Fitting a helical minibinder to a bacterial DUF1834 protein

How can a small helical protein cover a patch that is mostly hydrocarbon? That was the problem posed by this site on a bacterial DUF1834 domain-containing protein, where nonpolar side chains from strands, helices and loops lay among a few polar groups. Such a surface offers little to hydrogen-bond with, and any polar group buried against it pays for the water it sheds.

The target sequence: MIETIQDDIIAQLAKISGIKSVGTWQGDIDDLLKSPQLLPALAIIYQGADFEKRAVIGINKADLQMSFLIVLVSRNFRSREAGASSAYTIIEASRNYLIGHKIAAYGYLWPVKEELLSAEGGFLVYGLSYRISTDIIATEPLPAG

The starting binder, 63 residues with three helices: MSPIIFAIIILAAILSQDDGNEEVNSLLAAALSSDDEDYLEDILESLIRRYDRYKRRRSSKHH

Backbone model:
Amino acid sequence: MIETIQDDIIAQLAKISGIKSVGTWQGDIDDLLKSPQLLPALAIIYQGADFEKRAVIGINKADLQMSFLIVLVSRNFRSREAGASSAYTIIEASRNYLIGHKIAAYGYLWPVKEELLSAEGGFLVYGLSYRISTDIIATEPLPAG
Amino acid sequence: MSPIIFAIIILAAILSQDDGNEEVNSLLAAALSSDDEDYLEDILESLIRRYDRYKRRRSSKHH
Repeated sequence: MIETIQDDIIAQLAKISGIKSVGTWQGDIDDLLKSPQLLPALAIIYQGADFEKRAVIGINKADLQMSFLIVLVSRNFRSREAGASSAYTIIEASRNYLIGHKIAAYGYLWPVKEELLSAEGGFLVYGLSYRISTDIIATEPLPAG
Repeated sequence: MSPIIFAIIILAAILSQDDGNEEVNSLLAAALSSDDEDYLEDILESLIRRYDRYKRRRSSKHH
């Protein structure tokens, strides 16, 4: 489930022109330290889930909300290189590919927050938070409806 | 980009989603403005410790 969602998010983000690096991070610090990243870079982090009763009455499903953080690391607006895309262009493209995107039978991605985390040293770092409300089905997945 | 700086960015981004993490934001800004690898390693170590506590807190809070 989580890996399928991450792989789908990667596939959508990989469509953005000018991205040099896109990947996931599963919580192993050593994985972050193994290789340098080319910018602009996007990293997808599963932050966790809330198990709450947001059930649709009459449907045999457990409700769960999974949170994903997408970290954008880009050069500042004033940095220009051949083929470079602005952070704003990348953010807007991410909206086009992700907002309301249906992931298999699990649910739809919806934005929670876009936040500038830092603008220092010639870099821009944005946090793009998404949520997917998905169902844990006790039987086989229901047909898309 | 340097792997150390990237790791700092990722950890800081995760930790900044929690309330009251003004120090995390300051550490990120300092890291992006610094070329001192010993200082960057100190920042990274501090963020790793905070991340480990953050994970444990989140697990307990769900109970």

Every structure here was modelled, and every effect on binding came from calculation rather than experiment. Each variant was made from the working design, the best so far, and compared with it. Mutations always refer to the binder.

1. S16L/S33N raised predicted affinity. Binder S16 had only grazed target L117, whereas leucine settled against it. The new asparagine kept serine's hydrogen bond to target E120 and added one to the backbone of target G121. Either gain could have helped, and both mutations entered the working design.

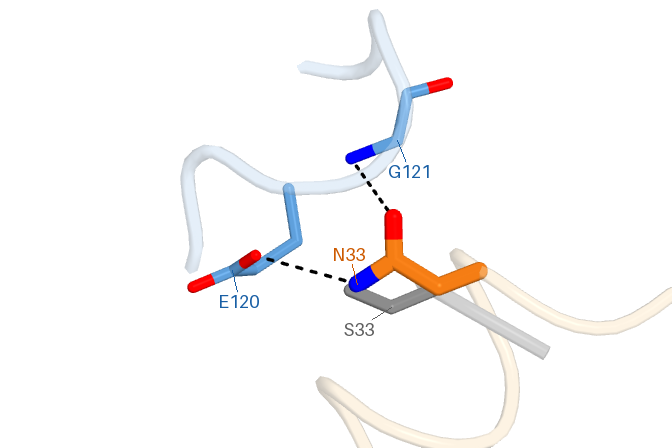
S33N beside target E120 and G121, with the old side chain gray, the new one orange and target residues blue. Here and below, any dashes link polar atoms that lie close in one sampled model; the discussion ignores those that don't recur across predictions.

2. With I9V/L11I/L28E/L32F, predicted affinity fell. Binder V9 and F32 kept their predecessors' partners, and E28 hydrogen-bonded to target S118. But I11 no longer reached target W25, and binder N33 lost both hydrogen bonds, losses that may have outweighed the new bond.

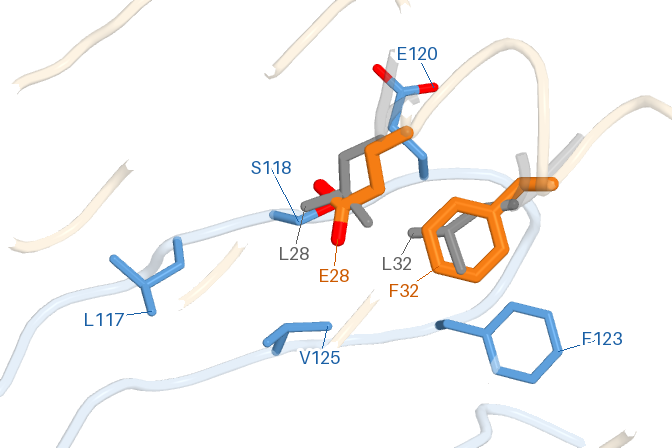
L32F and L28E with target L117, S118, E120, F123 and V125.

3. A13L/Q17L/A29S/L44E was a far poorer predicted binder. The original residues had rested on target V71, L69, E120 and L33, respectively. The variant could not be placed reliably on the target, so contacts offered no explanation. Crowding at binder position 13 and a charge facing target L33 were both possibilities.

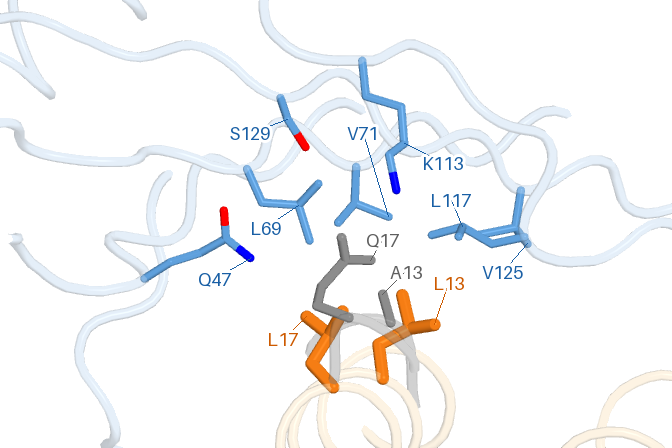
Q17L and A13L among target residues including L69, V71 and L117.

4. I9V/Q17P/V24A/I48R underperformed in silico. The shorter binder V9 lost target V73, and P17 gave up target L69. Binder R48 still lay against target I29, while position 24 stayed out of contact. Proline, which lacks the amide hydrogen a helix uses, was a plausible culprit.

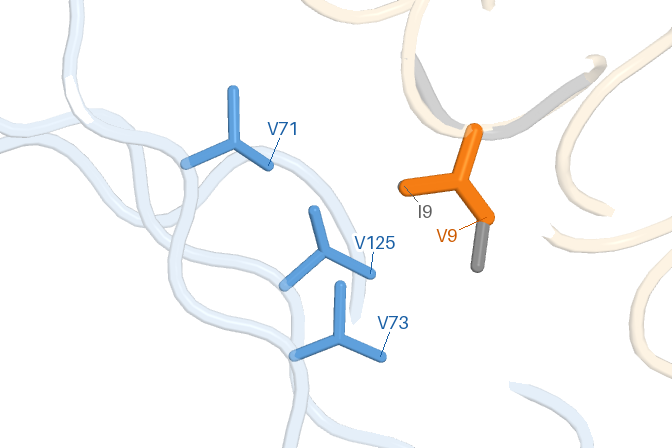
I9V with target V71, V73 and V125.

5. Predicted affinity was much lower for F6I/Y51R. Binder F6 had spanned target L32, Q37 and V73, but isoleucine retained only Q37. Binder R51 traded tyrosine's contact with target W25 for a hydrogen bond to the backbone of target G27, and binder M1 lost its backbone bond to target Q37. Removing both rings probably left too much nonpolar surface uncovered.

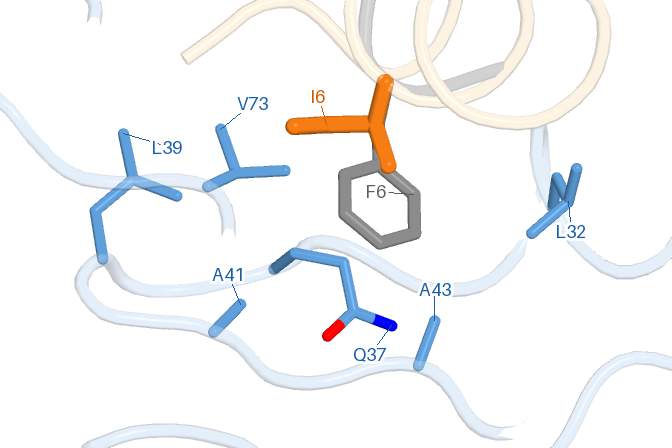
F6I with target L32, Q37, L39, A41, A43 and V73.

6. M1R/L11R was predicted to be harmful. Binder M1 had lain against target L39, V73 and F123 while bonding to the Q37 backbone. Arginine kept only F123 and brought a positive charge near target R75. Binder R11 merely brushed target W25 and I29, where leucine had sat snugly. Charge seemed ill suited to these hydrophobic spots.

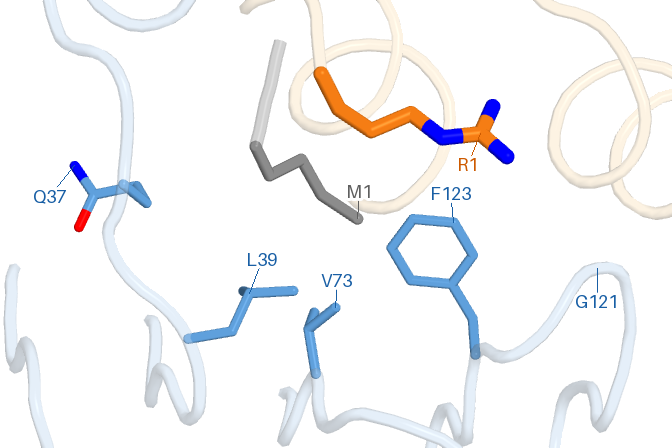
M1R among target residues including Q37, L39, V73 and F123.

7. L11M/L44P sent predicted affinity down sharply. Methionine held target I29 but not W25, and proline abandoned target L33. Binder L16 and I48 also lost their partners, as might happen if proline distorted the third helix, though the two mutations were not separated.

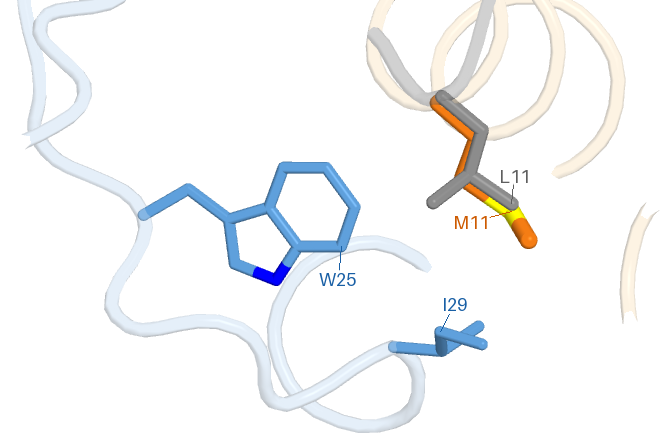
L11M with target W25 and I29.

8. I4Q/F6W/I10T/L28E underperformed badly in silico, and no trustworthy bound arrangement emerged. Binder I10 had been surrounded by target W25, L32, I45 and V71, so a small polar threonine there was a reasonable suspect. Without modelled contacts, however, none of the four mutations could be singled out.

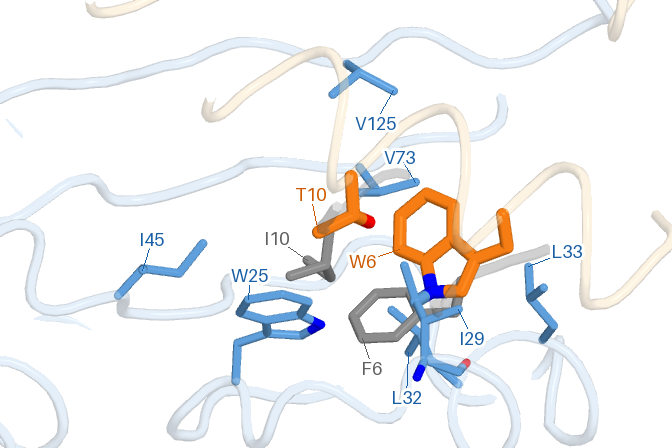
F6W and I10T among target residues including W25, L32, I45 and V73.

9. I9V/Q17S left predicted affinity about the same. Valine again lost target V73, and binder L11 slipped off target I29, while serine kept target L69 and hydrogen-bonded to target Q47. Either these changes mattered little or they cancelled. The working design stayed as it was.

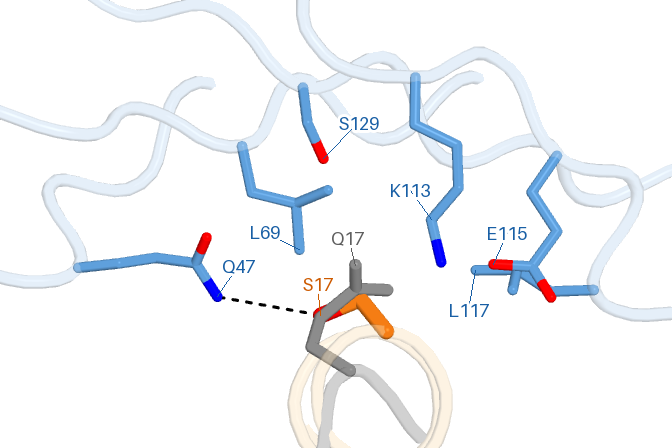
Q17S among target residues including Q47, L69 and L117.

10. Q17T/L47M/I48R/R58K was predicted to be harmless, but offered no gain and was not kept. Threonine touched target L69 and L117, and binder M47 remained off the interface. Binder R48 preserved the contact with target I29, perhaps through its hydrocarbon stem. Binder K58 lost arginine's hydrogen bond to the backbone of target Q47, suggesting that this bond was dispensable.

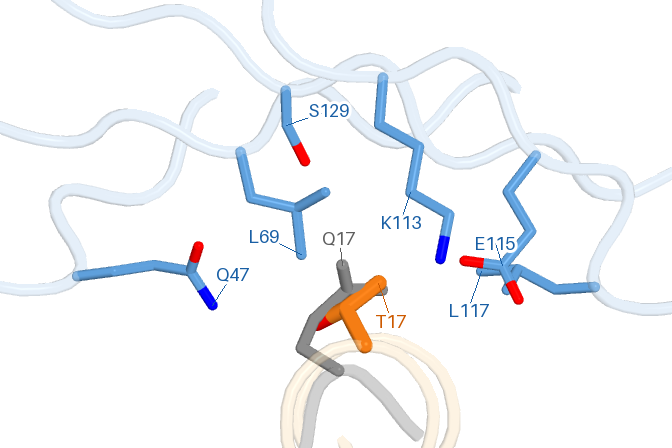
Q17T among target residues including Q47, L69 and L117.

11. Predicted affinity dropped with M1K/I14P. Lysine held none of methionine's contacts, and the nearby binder P3 came away from target S35 and P36. Binder P14 exchanged target W25 for L69 while keeping I45. New hydrogen bonds from binder Q17 to target Q47 and S129 apparently could not offset a loosened N-terminus and a proline within the first helix.

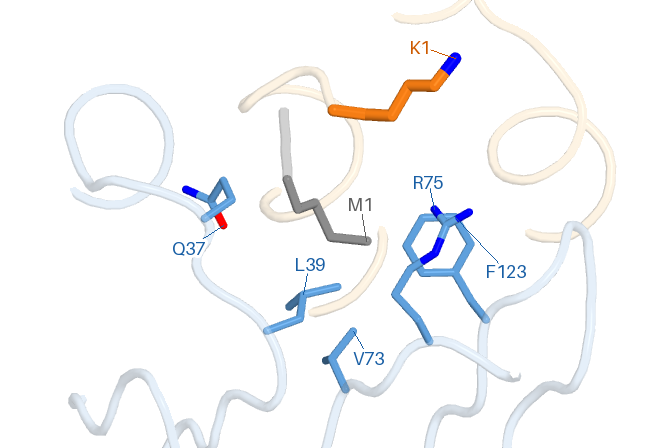
M1K with target Q37, L39, V73, R75 and F123.

12. A7K/I10F was a much poorer predicted binder. Lysine left target L32 and formed a salt bridge with target D30. Phenylalanine kept target V71 and gained A43, but lost W25, L32 and I45. Binder F6, L44 and I48 also lost contacts on the target's I29 to L33 stretch, suggesting that the larger side chains pushed the surfaces apart.

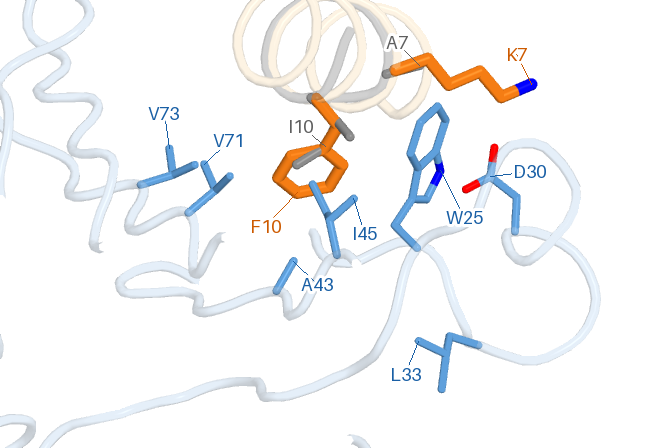
I10F and A7K among target residues including W25, D30, A43, I45 and V71.

13. For I10W/I14Y, predicted affinity fell steeply. Both rings found partners: binder W10 met target L32, A43, V71 and V73, and Y14 added target Q47 to W25 and I45. Yet binder M1 lost target V73 and its backbone bond to Q37. Extra bulk in the middle of the helix may have displaced its end.

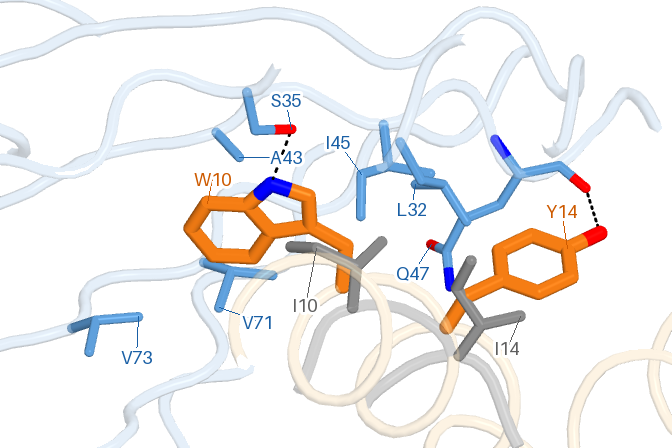
I10W and I14Y among target residues including L32, A43, I45, Q47 and V71.

14. F6W/Q17T/E41R/D52R outperformed the working design in silico. Tryptophan kept target Q37 and V73, released L32 and reached A41 and A43, whose small side chains presumably left room for its larger ring system. Binder L11 shifted from target I29 to L32, and T17 stayed on target L69. Neither arginine made a lasting contact, although both changed the binder's charge. Tryptophan offered the clearest explanation, but it was never tested alone and had also appeared in the much poorer variant 8. All four mutations were carried forward.

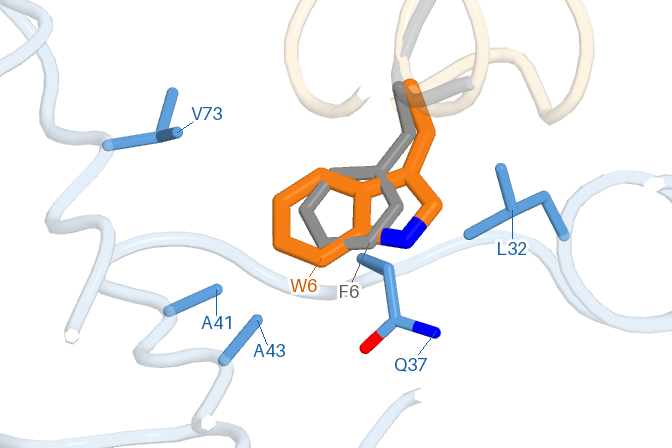
F6W with target L32, Q37, A41, A43 and V73.

15. Predicted affinity was lower for M1R/P3M/T17S/L28M. Binder M3 swapped target S35 for K34, S17 hydrogen-bonded to target Q47, and M28 added target L117. Binder R1, however, lost every contact methionine had made. That was the likeliest cost, consistent with the earlier charged replacements there.

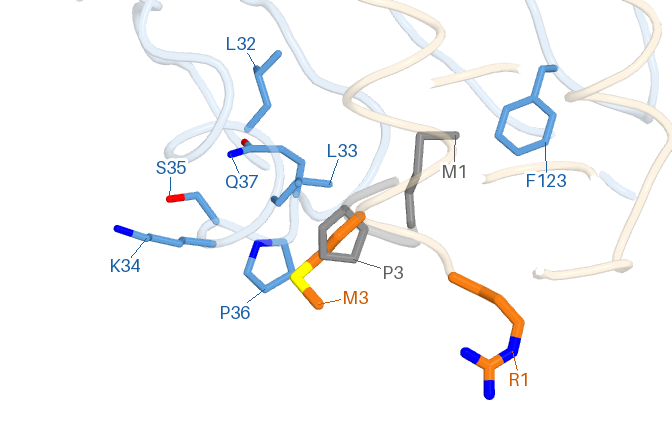
P3M and M1R among target residues including L33, K34, P36, Q37 and F123.

16. M1Y/I4V/A7E/L32K was predicted to be very harmful, despite new hydrogen bonds. Binder Y1 bonded to the backbone of target P36, E7 to target W25, and K32 to target S118 and the E120 and F123 backbones, while V4 stayed marginal. Meanwhile, position 1 lost target Q37 and V73, and binder I10 and L11 lost target L32. The bonds may not have repaid the lost packing and the cost of desolvating charges.

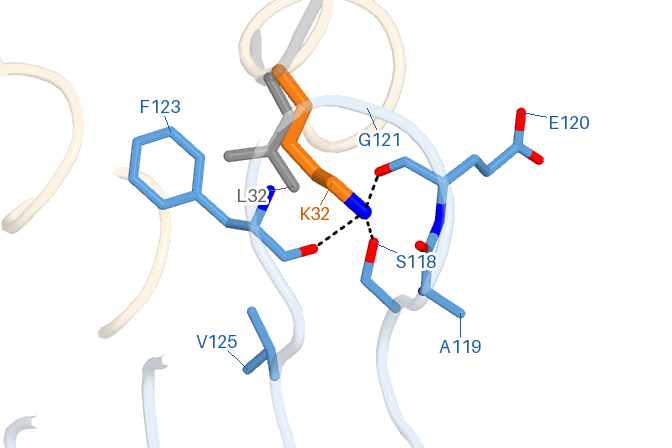
L32K among target residues including S118, E120, G121 and F123.

17. M1I/A7W/L28Y/A29Y underperformed by a wide margin in silico. Isoleucine made backbone bonds to target P36 and Q37 but missed L39 and V73. Binder W7 spread over target W25, L32 and the loop and helix between them, Y28 hydrogen-bonded to target S118, and Y29 stayed on target E120. Binder P3, W6 and I10 each lost a partner, hinting that the added bulk shifted the first helix.

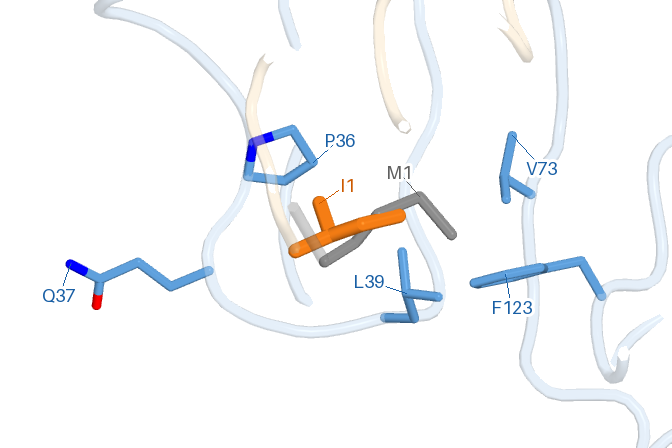
M1I with target P36, Q37, L39, V73 and F123.

The best design overall was variant 14, carrying F6W/S16L/Q17T/S33N/E41R/D52R relative to the start. Its predicted affinity was higher than the starting binder's, and its interface was modelled with confidence.

Its sequence: MSPIIWAIIILAAILLTDDGNEEVNSLLAAALNSDDEDYLRDILESLIRRYRRYKRRRSSKHH

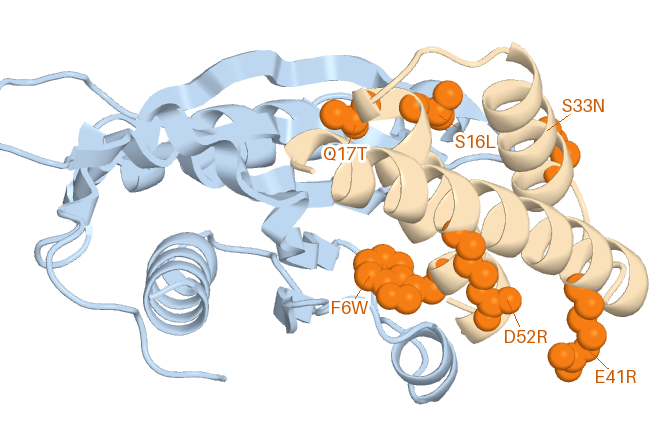
The final complex, with the target pale blue, the binder pale orange and side chains that differ from the start as orange spheres.

What did this target want? Since mutations always came in groups, these preferences remained inferences. The predictions favored a closely fitted, hydrophobic first helix. At binder position 1 they favored methionine, lying against target L39, V73 and F123 with its backbone bonded to Q37. Position 6 suited a large aromatic, with tryptophan reaching target A41 and A43. Position 7 suited a small alanine, and positions 10, 11 and 14 suited isoleucine or leucine around target W25, L32, I45 and V71.

Around that core, the predictions favored binder L16 on target L117, binder L32 on target F123, binder N33 bonding to target E120 and G121, binder L44 on target L33, and binder Y51 on target W25. Binder positions 9, 48 and 58 tolerated the substitutions tried, and position 17 accepted glutamine, serine or threonine.

The predictions disfavored variants with charges at binder positions 1, 7, 11 or 32, rings at position 10, or new prolines in the helices. Added hydrogen bonds and salt bridges did not improve predicted binding when the hydrophobic fit was disrupted along with them.